The target is a nuclease-related domain-containing protein from Bacillus safensis.

Target sequence: MPDSRGKILGARQIDHLVLLPTGVYIIETKHWRGKILYDYTKNDLGEFSYLFDMMFPEMEEHHRKTLVIRNSKNPFSEDSSKDAQLEILSYGDPALQVRSTAQILQTFLKEKVPSVQWVKGILYFGYKQDQINSVHKKNTDNENPLVICNEKELGVFFQEELRKPEKLSQHDIRKITQLIRNVNDLSS

Starting binder sequence: MSKLERLFKMMKEKIKREHEELKAQGKSFPLRLTIYPDKKTGRLVIIARLFVSDGEEIILEASIKL

Co-folded model of the target and the binder:
């Protein structure tokens, strides 16, 4: 399985870089705990759109943001007056992060390896064990980036990708590997 | 308007004032909201923690009677 992990590309760090005969893929992993409202507009929240007004004062109607909502409590706490807490936060814009990184890598690689036409961005919400996390999406037709929420789904995705027509020769893959190594060596 | 919506509107105005001041200084502030009922006071409380880009933390509080 051709998998190589890139750590630094210019000002960007890539969690996983996957080189296949079918293309170049990046995978950004997130281990956020809670209910994740991924890539929502204000209209998607309906009567709760004021959450976005508080969290993002300059947000416009067409903007999309990601919120994490989770409970924060200690069942062994002696102070029962604060047992039930709801926490709302944002870890930034993961969709934008993945798209930007993919575009930068695409521009870099396409200059040297013209057969690289598109770098596919994957946002992977990986959870271990029995954590109760859920990702809620309103823009299910948008695959830029593709959002994957478990290891089985990720495996199925790459199995389906390998059934597609090949775009990169072994020479192309070796050249891409060398280019990434050169960047990592220079930035260290 | 529900009590939750009124509480959020109160906090929205507090955050808006801080946003205008910080924006004028070129500072960013990611924030975290915490919402809980305070059994001792009988109020619903919302806390906003603003993590200002210069390292400062601003804490805003609003509450409403349950």

Every structure and binding effect here is a computed prediction, and none has been measured.

## Step 1: L33->Y

How does L33->Y affect the binder's recognition of the target? Predicted recognition suffers badly. L33, on the binder's first strand, rests against target M54, M55 and I88 and forms a backbone hydrogen bond with I88. With tyrosine, no reliable complex emerges, perhaps because the ring is too bulky for this hydrophobic spot.

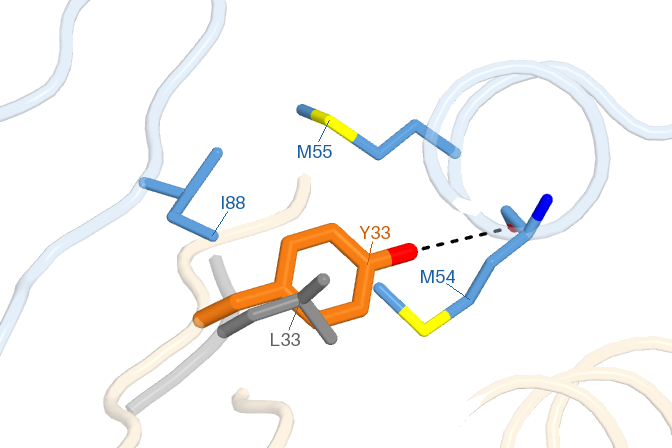
L33->Y beside target M54, M55 and I88, with old side chains gray, new ones orange and target residues blue. Only one of the repeated predictions is pictured each time, with dashes for its possible hydrogen bonds; the text goes by what most predictions agree on, which may be fewer bonds.

## Step 2: R32->Y and D38->A

Might a variant with R32->Y and D38->A bind more poorly? No, predicted binding is similar. Tyrosine keeps R32's contacts with target E87 and L89, trades the E87 salt bridge for a hydrogen bond, and removes a positive charge near target R70. These effects may cancel. Position 38 has no lasting target contact either way, and the starting design remains the baseline.

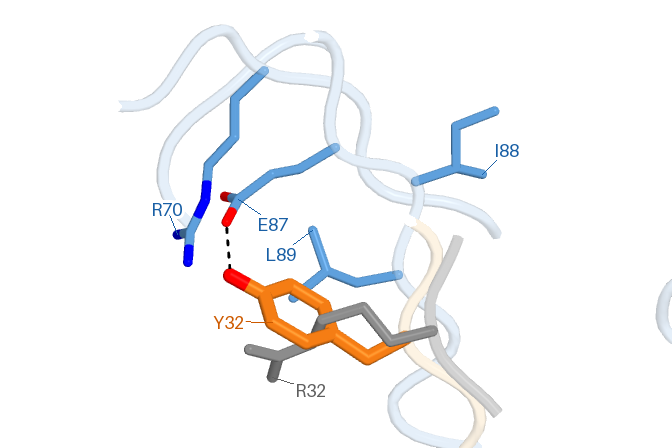
R32->Y with target R70, E87, I88 and L89.

## Step 3: F8->M, K12->A and L33->I

Do F8->M, K12->A and L33->I help or hinder? They improve predicted binding and form the new baseline. On the binder's first helix, M8 keeps target L51 and M54 but exchanges Y50 for F48. A12 gives up a salt bridge to target D53 and lies against both D53 and M54. On the strand, I33 loses M54 but retains M55 and I88, backbone bond included. The hydrophobic surfaces may fit better, though no single replacement can take the credit.

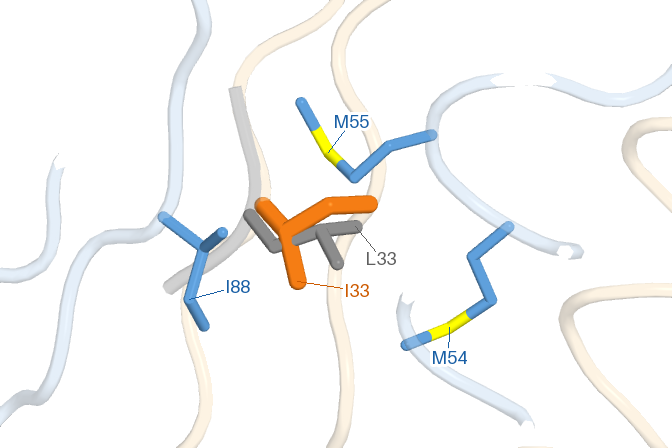
L33->I with target M54, M55 and I88.

## Step 4: Y36->F

What does Y36->F do to recognition? The prediction is essentially unchanged, so the baseline stays. Without its hydroxyl, this first-strand ring still touches target Q85 and also reaches N74 and K82, while binder R32 loses target L89. The hydroxyl appears dispensable.

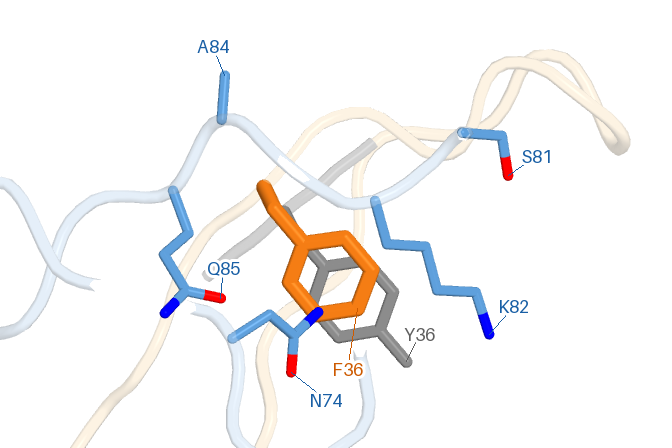
Y36->F with target N74, S81, K82, A84 and Q85.

## Step 5: A12->Q

Should we expect A12->Q to weaken binding? Yes, poorer binding is predicted, and alanine stays. Glutamine touches the same target residues, D53 and M54, but binder L4 and M8 lose target F48, and M1 loses Y50. The longer side chain may nudge the helix out of place.

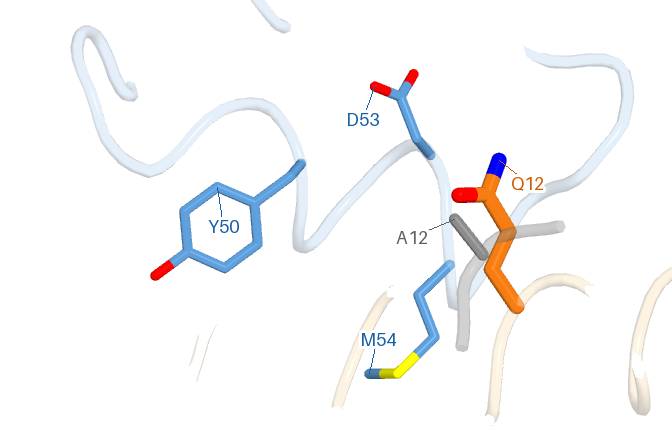
A12->Q with target Y50, D53 and M54.

## Step 6: L31->P

Is L31->P an asset or a liability? It is a predicted asset and joins the baseline. Both residues touch target M55 from the loop before the binder's first strand, so contacts don't explain the gain. Proline restricts the backbone and may hold that loop in a useful shape.

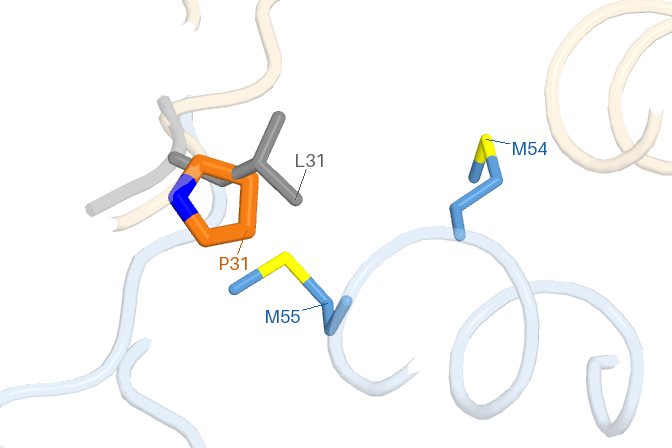
L31->P with target M54 and M55.

## Step 7: K23->E

How does recognition respond to K23->E? It looks about the same in the prediction, and lysine stays. K23, late in the first helix, forms a salt bridge with target E58, whereas glutamate makes no steady contact. That pairing seems to contribute little.

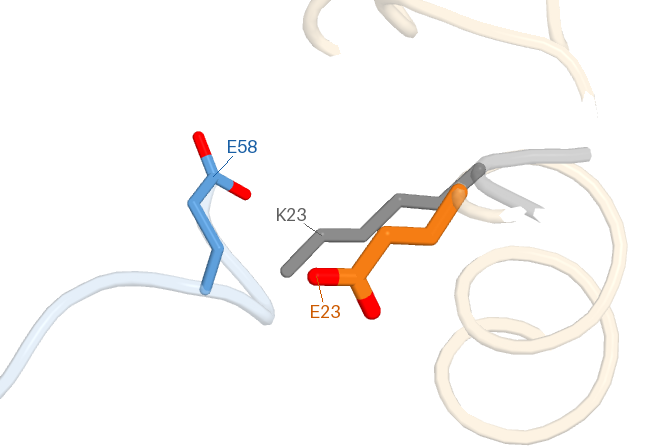
K23->E with target E58.

## Step 8: M11->Y

Might M11->Y bind more poorly? Yes, much poorer binding is expected, so the baseline holds. Tyrosine still meets target M54 from the first helix, but I46, on the binder's second strand, loses its own contact with M54. A rigid ring may crowd a site that flexible methionine fits.

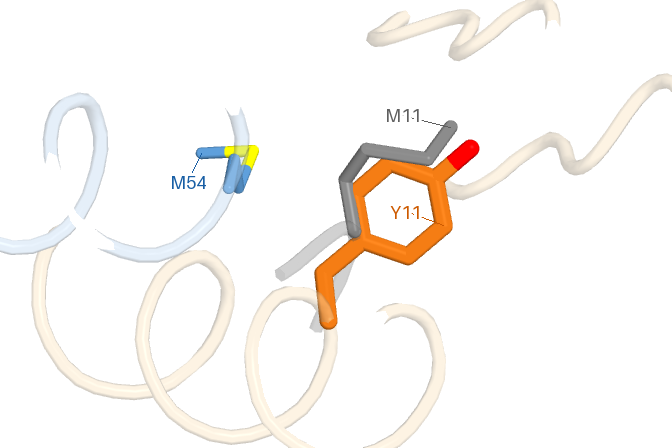
M11->Y with target M54.

## Step 9: M11->Q and E57->V

Do M11->Q and E57->V improve binding or harm it? They improve the prediction, and both enter the baseline. Glutamine, unbranched and flexible like methionine, keeps target M54. Binder position 57, on the third strand, has no steady target contact before or after. Binder F29 and P30 gain target P57 and M55, respectively, while H19 loses its hydrogen bond to target E58. Closer loop contact may help, but either replacement could be responsible.

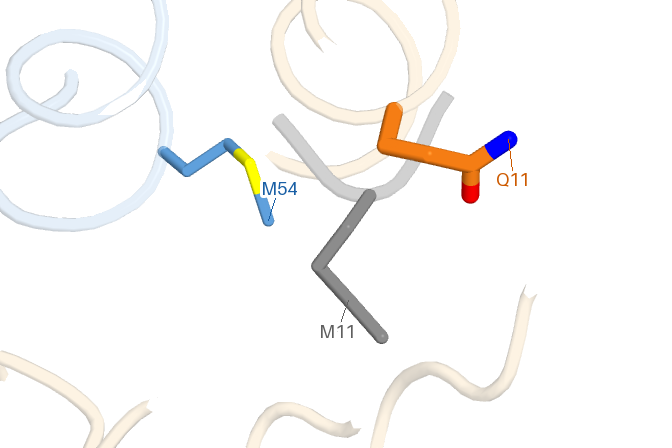
M11->Q with target M54.

## Step 10: E5->T and P31->W

What happens to recognition with E5->T and P31->W? It is predicted to stay about level, and neither is kept. Threonine removes a negative charge near target E47 while still touching Y50. Tryptophan retains target M55, adds a backbone hydrogen bond to it, and reaches P57. The extra contacts bring no net benefit, possibly because proline's rigidity is lost.

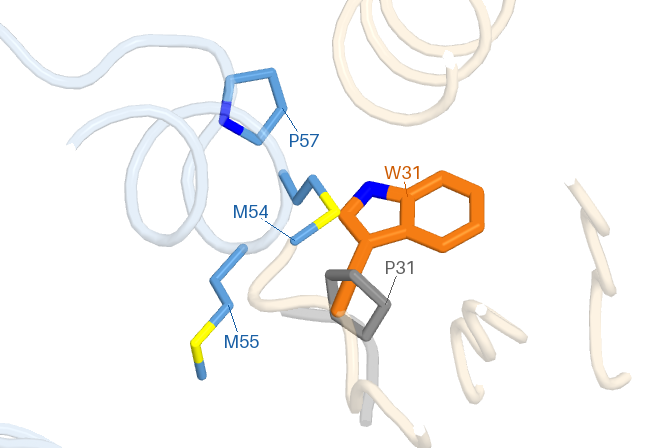
P31->W with target M54, M55 and P57.

## Step 11: L4->Q and K9->R

Would L4->Q with K9->R be expected to bind less well? Yes, far less well, and the baseline stands. In the first helix, L4 only grazes target F48, and K9 lies against Y50. The variant has no dependable placement on the target. Those modest contacts hardly explain this, though a polar residue at position 4 might disturb the binder's own packing.

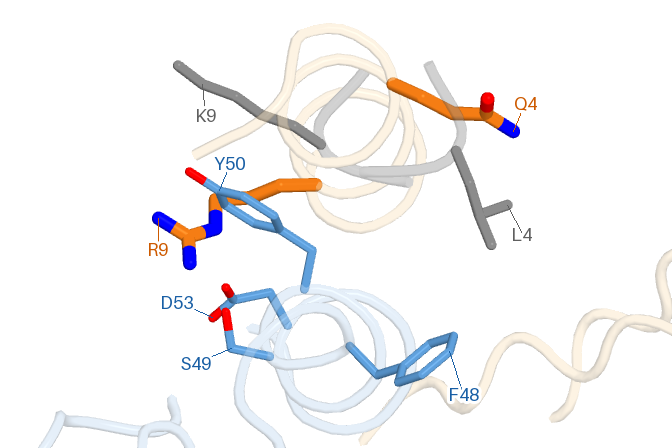
L4->Q and K9->R, overlaid on the earlier design's pose, with target F48, S49, Y50 and D53.

## Step 12: L4->V, R32->I and Y36->E

Are L4->V, R32->I and Y36->E a help or a handicap? They are a severe predicted handicap and are dropped. The binding arrangement becomes uncertain. Isoleucine cannot reproduce R32's salt bridge to target E87, glutamate removes the ring beside target Q85, and valine shortens a residue that scarcely reaches F48. Any of these could contribute.

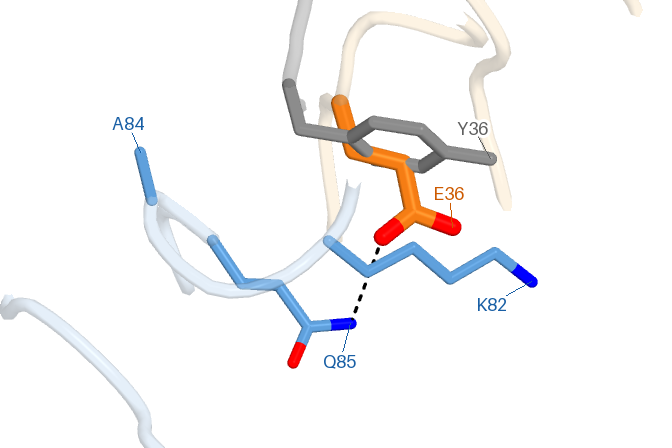
Y36->E with target K82, A84 and Q85.

## Step 13: R49->H

How does R49->H bear on recognition? Predicted recognition suffers, so arginine stays. From the binder's second strand, R49 lies against target F76, while histidine makes no steady contact. Binder P30 also loses target M55 and F56. Arginine's reach and flat, charged tip probably suit the aromatic ring.

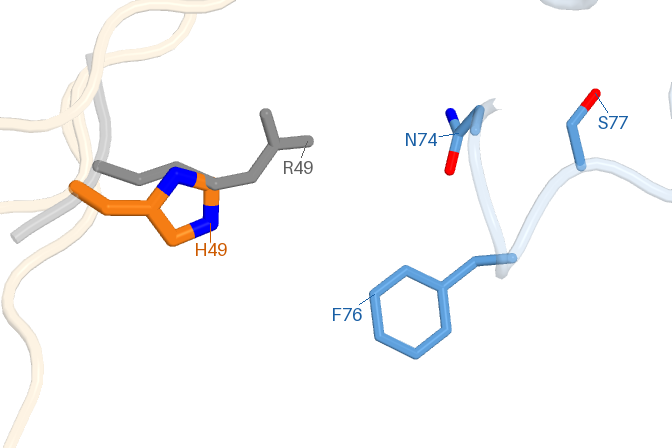
R49->H with target N74, F76 and S77.

## Step 14: A12->F, P31->D and R32->Y

Could A12->F, P31->D and R32->Y make a poorer binder? Yes, a far poorer one is predicted, with no convincing docked structure, and the baseline stays. R32->Y was tolerated in step 2, albeit in different company, so suspicion falls on the others. Phenylalanine adds bulk where A12 meets target D53 and M54, and aspartate puts a charge beside hydrophobic M55.

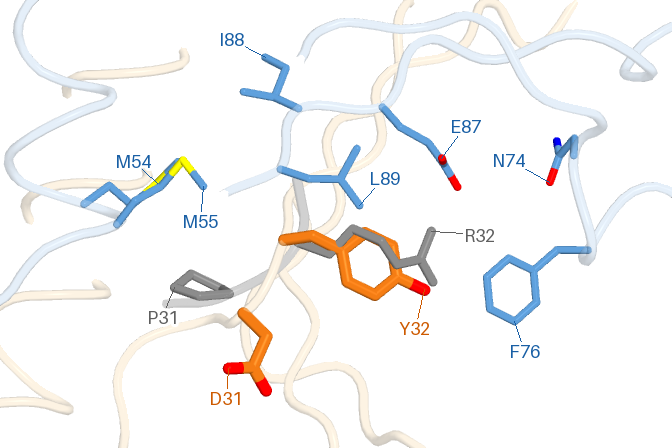
P31->D and R32->Y with target M54, M55, N74, F76, E87, I88 and L89.

## Step 15: E5->R, I33->T and D38->Y

Do E5->R, I33->T and D38->Y strengthen binding or undermine it? They badly undermine predicted binding and are discarded. The variant finds no trustworthy fit, although arginine could in principle complement target E47. D38 had no steady target contact to lose. One plausible cause is threonine, smaller and more polar than the I33 that nestles against target L51, M55 and I88.

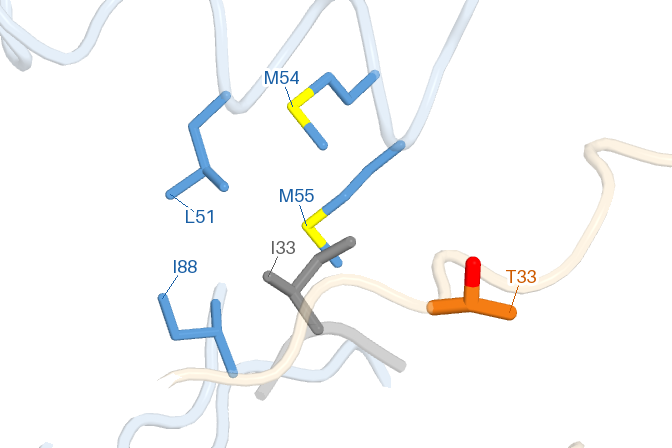
I33->T, overlaid on the earlier design's pose, with target L51, M54, M55 and I88.

## Step 16: R49->L and E56->V

What is the effect of R49->L and E56->V on recognition? It falls sharply in the prediction, leaving the baseline in place. No bound position is well supported. Leucine, like histidine, may be too short to replace arginine against target F76. Binder E56, on the third strand, had no steady target contact, but its replacement could affect the fold.

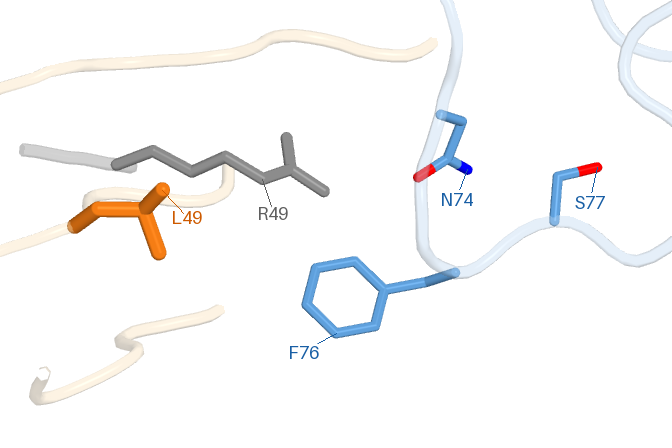
R49->L with target N74, F76 and S77.

## Step 17: H19->M, I35->E and Y36->W

Might H19->M, I35->E and Y36->W reduce binding? Yes, a large loss is expected, with no reliable complex, and none is kept. In the baseline, H19 touches target P57 and E58, I35 forms a backbone hydrogen bond with L86, and Y36 rests on Q85. Glutamate favors strands less than isoleucine does and may loosen that pairing, though the other replacements could matter too.

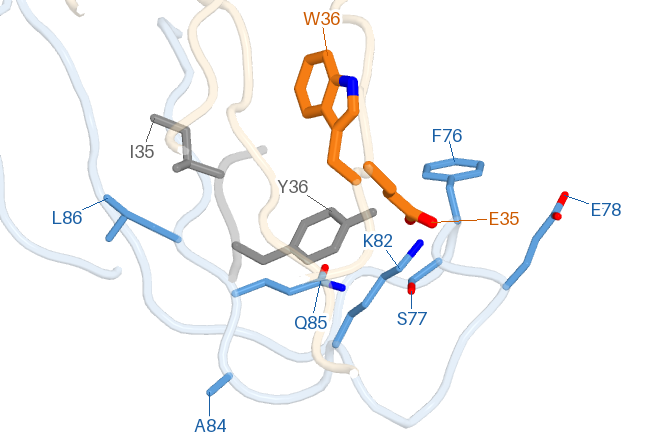
I35->E and Y36->W, overlaid on the earlier design's pose, with target F76, S77, E78, K82, A84, Q85 and L86.

## What this target wants

The best design comes from step 9 and carries F8->M, M11->Q, K12->A, L31->P, L33->I and E57->V. It is predicted to bind far better than the start, with a confidently modelled interface.

Final binder sequence: MSKLERLMKMQAEKIKREHEELKAQGKSFPPRITIYPDKKTGRLVIIARLFVSDGEVIILEASIKL

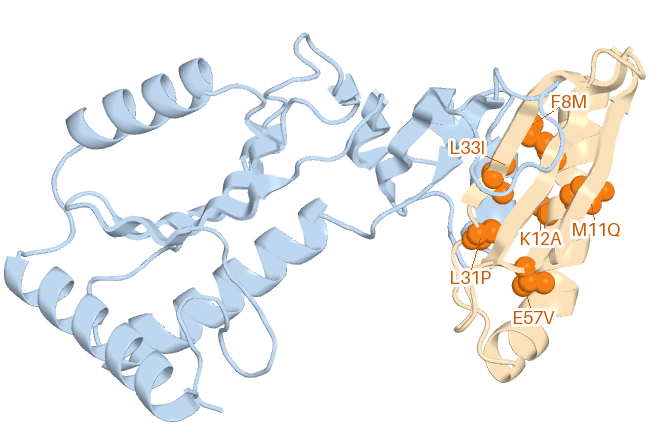
The final complex, with the target pale blue, the binder pale orange and side chains that differ from the start as orange spheres.

The predictions favor a helix that fits closely around target M54, with flexible side chains at binder positions 8 and 11 and a small one at 12. Alongside it, binder I33 and I35 pair their backbones with target I88 and L86, and position 33 suits a branched aliphatic side chain against L51, M55 and I88. Proline at 31 is favored beside target M55, as is arginine at 49 against F76. Either tyrosine or phenylalanine serves at 36.

Salt bridges from binder positions 12, 23 and 32 appear dispensable. The predictions argue against tyrosine at 11 or 33, glutamine at 12, and shortening R49. More tentatively, since these came only in combinations, they discourage replacing L4 or putting polar or acidic residues at 31, 33, 35 and 36.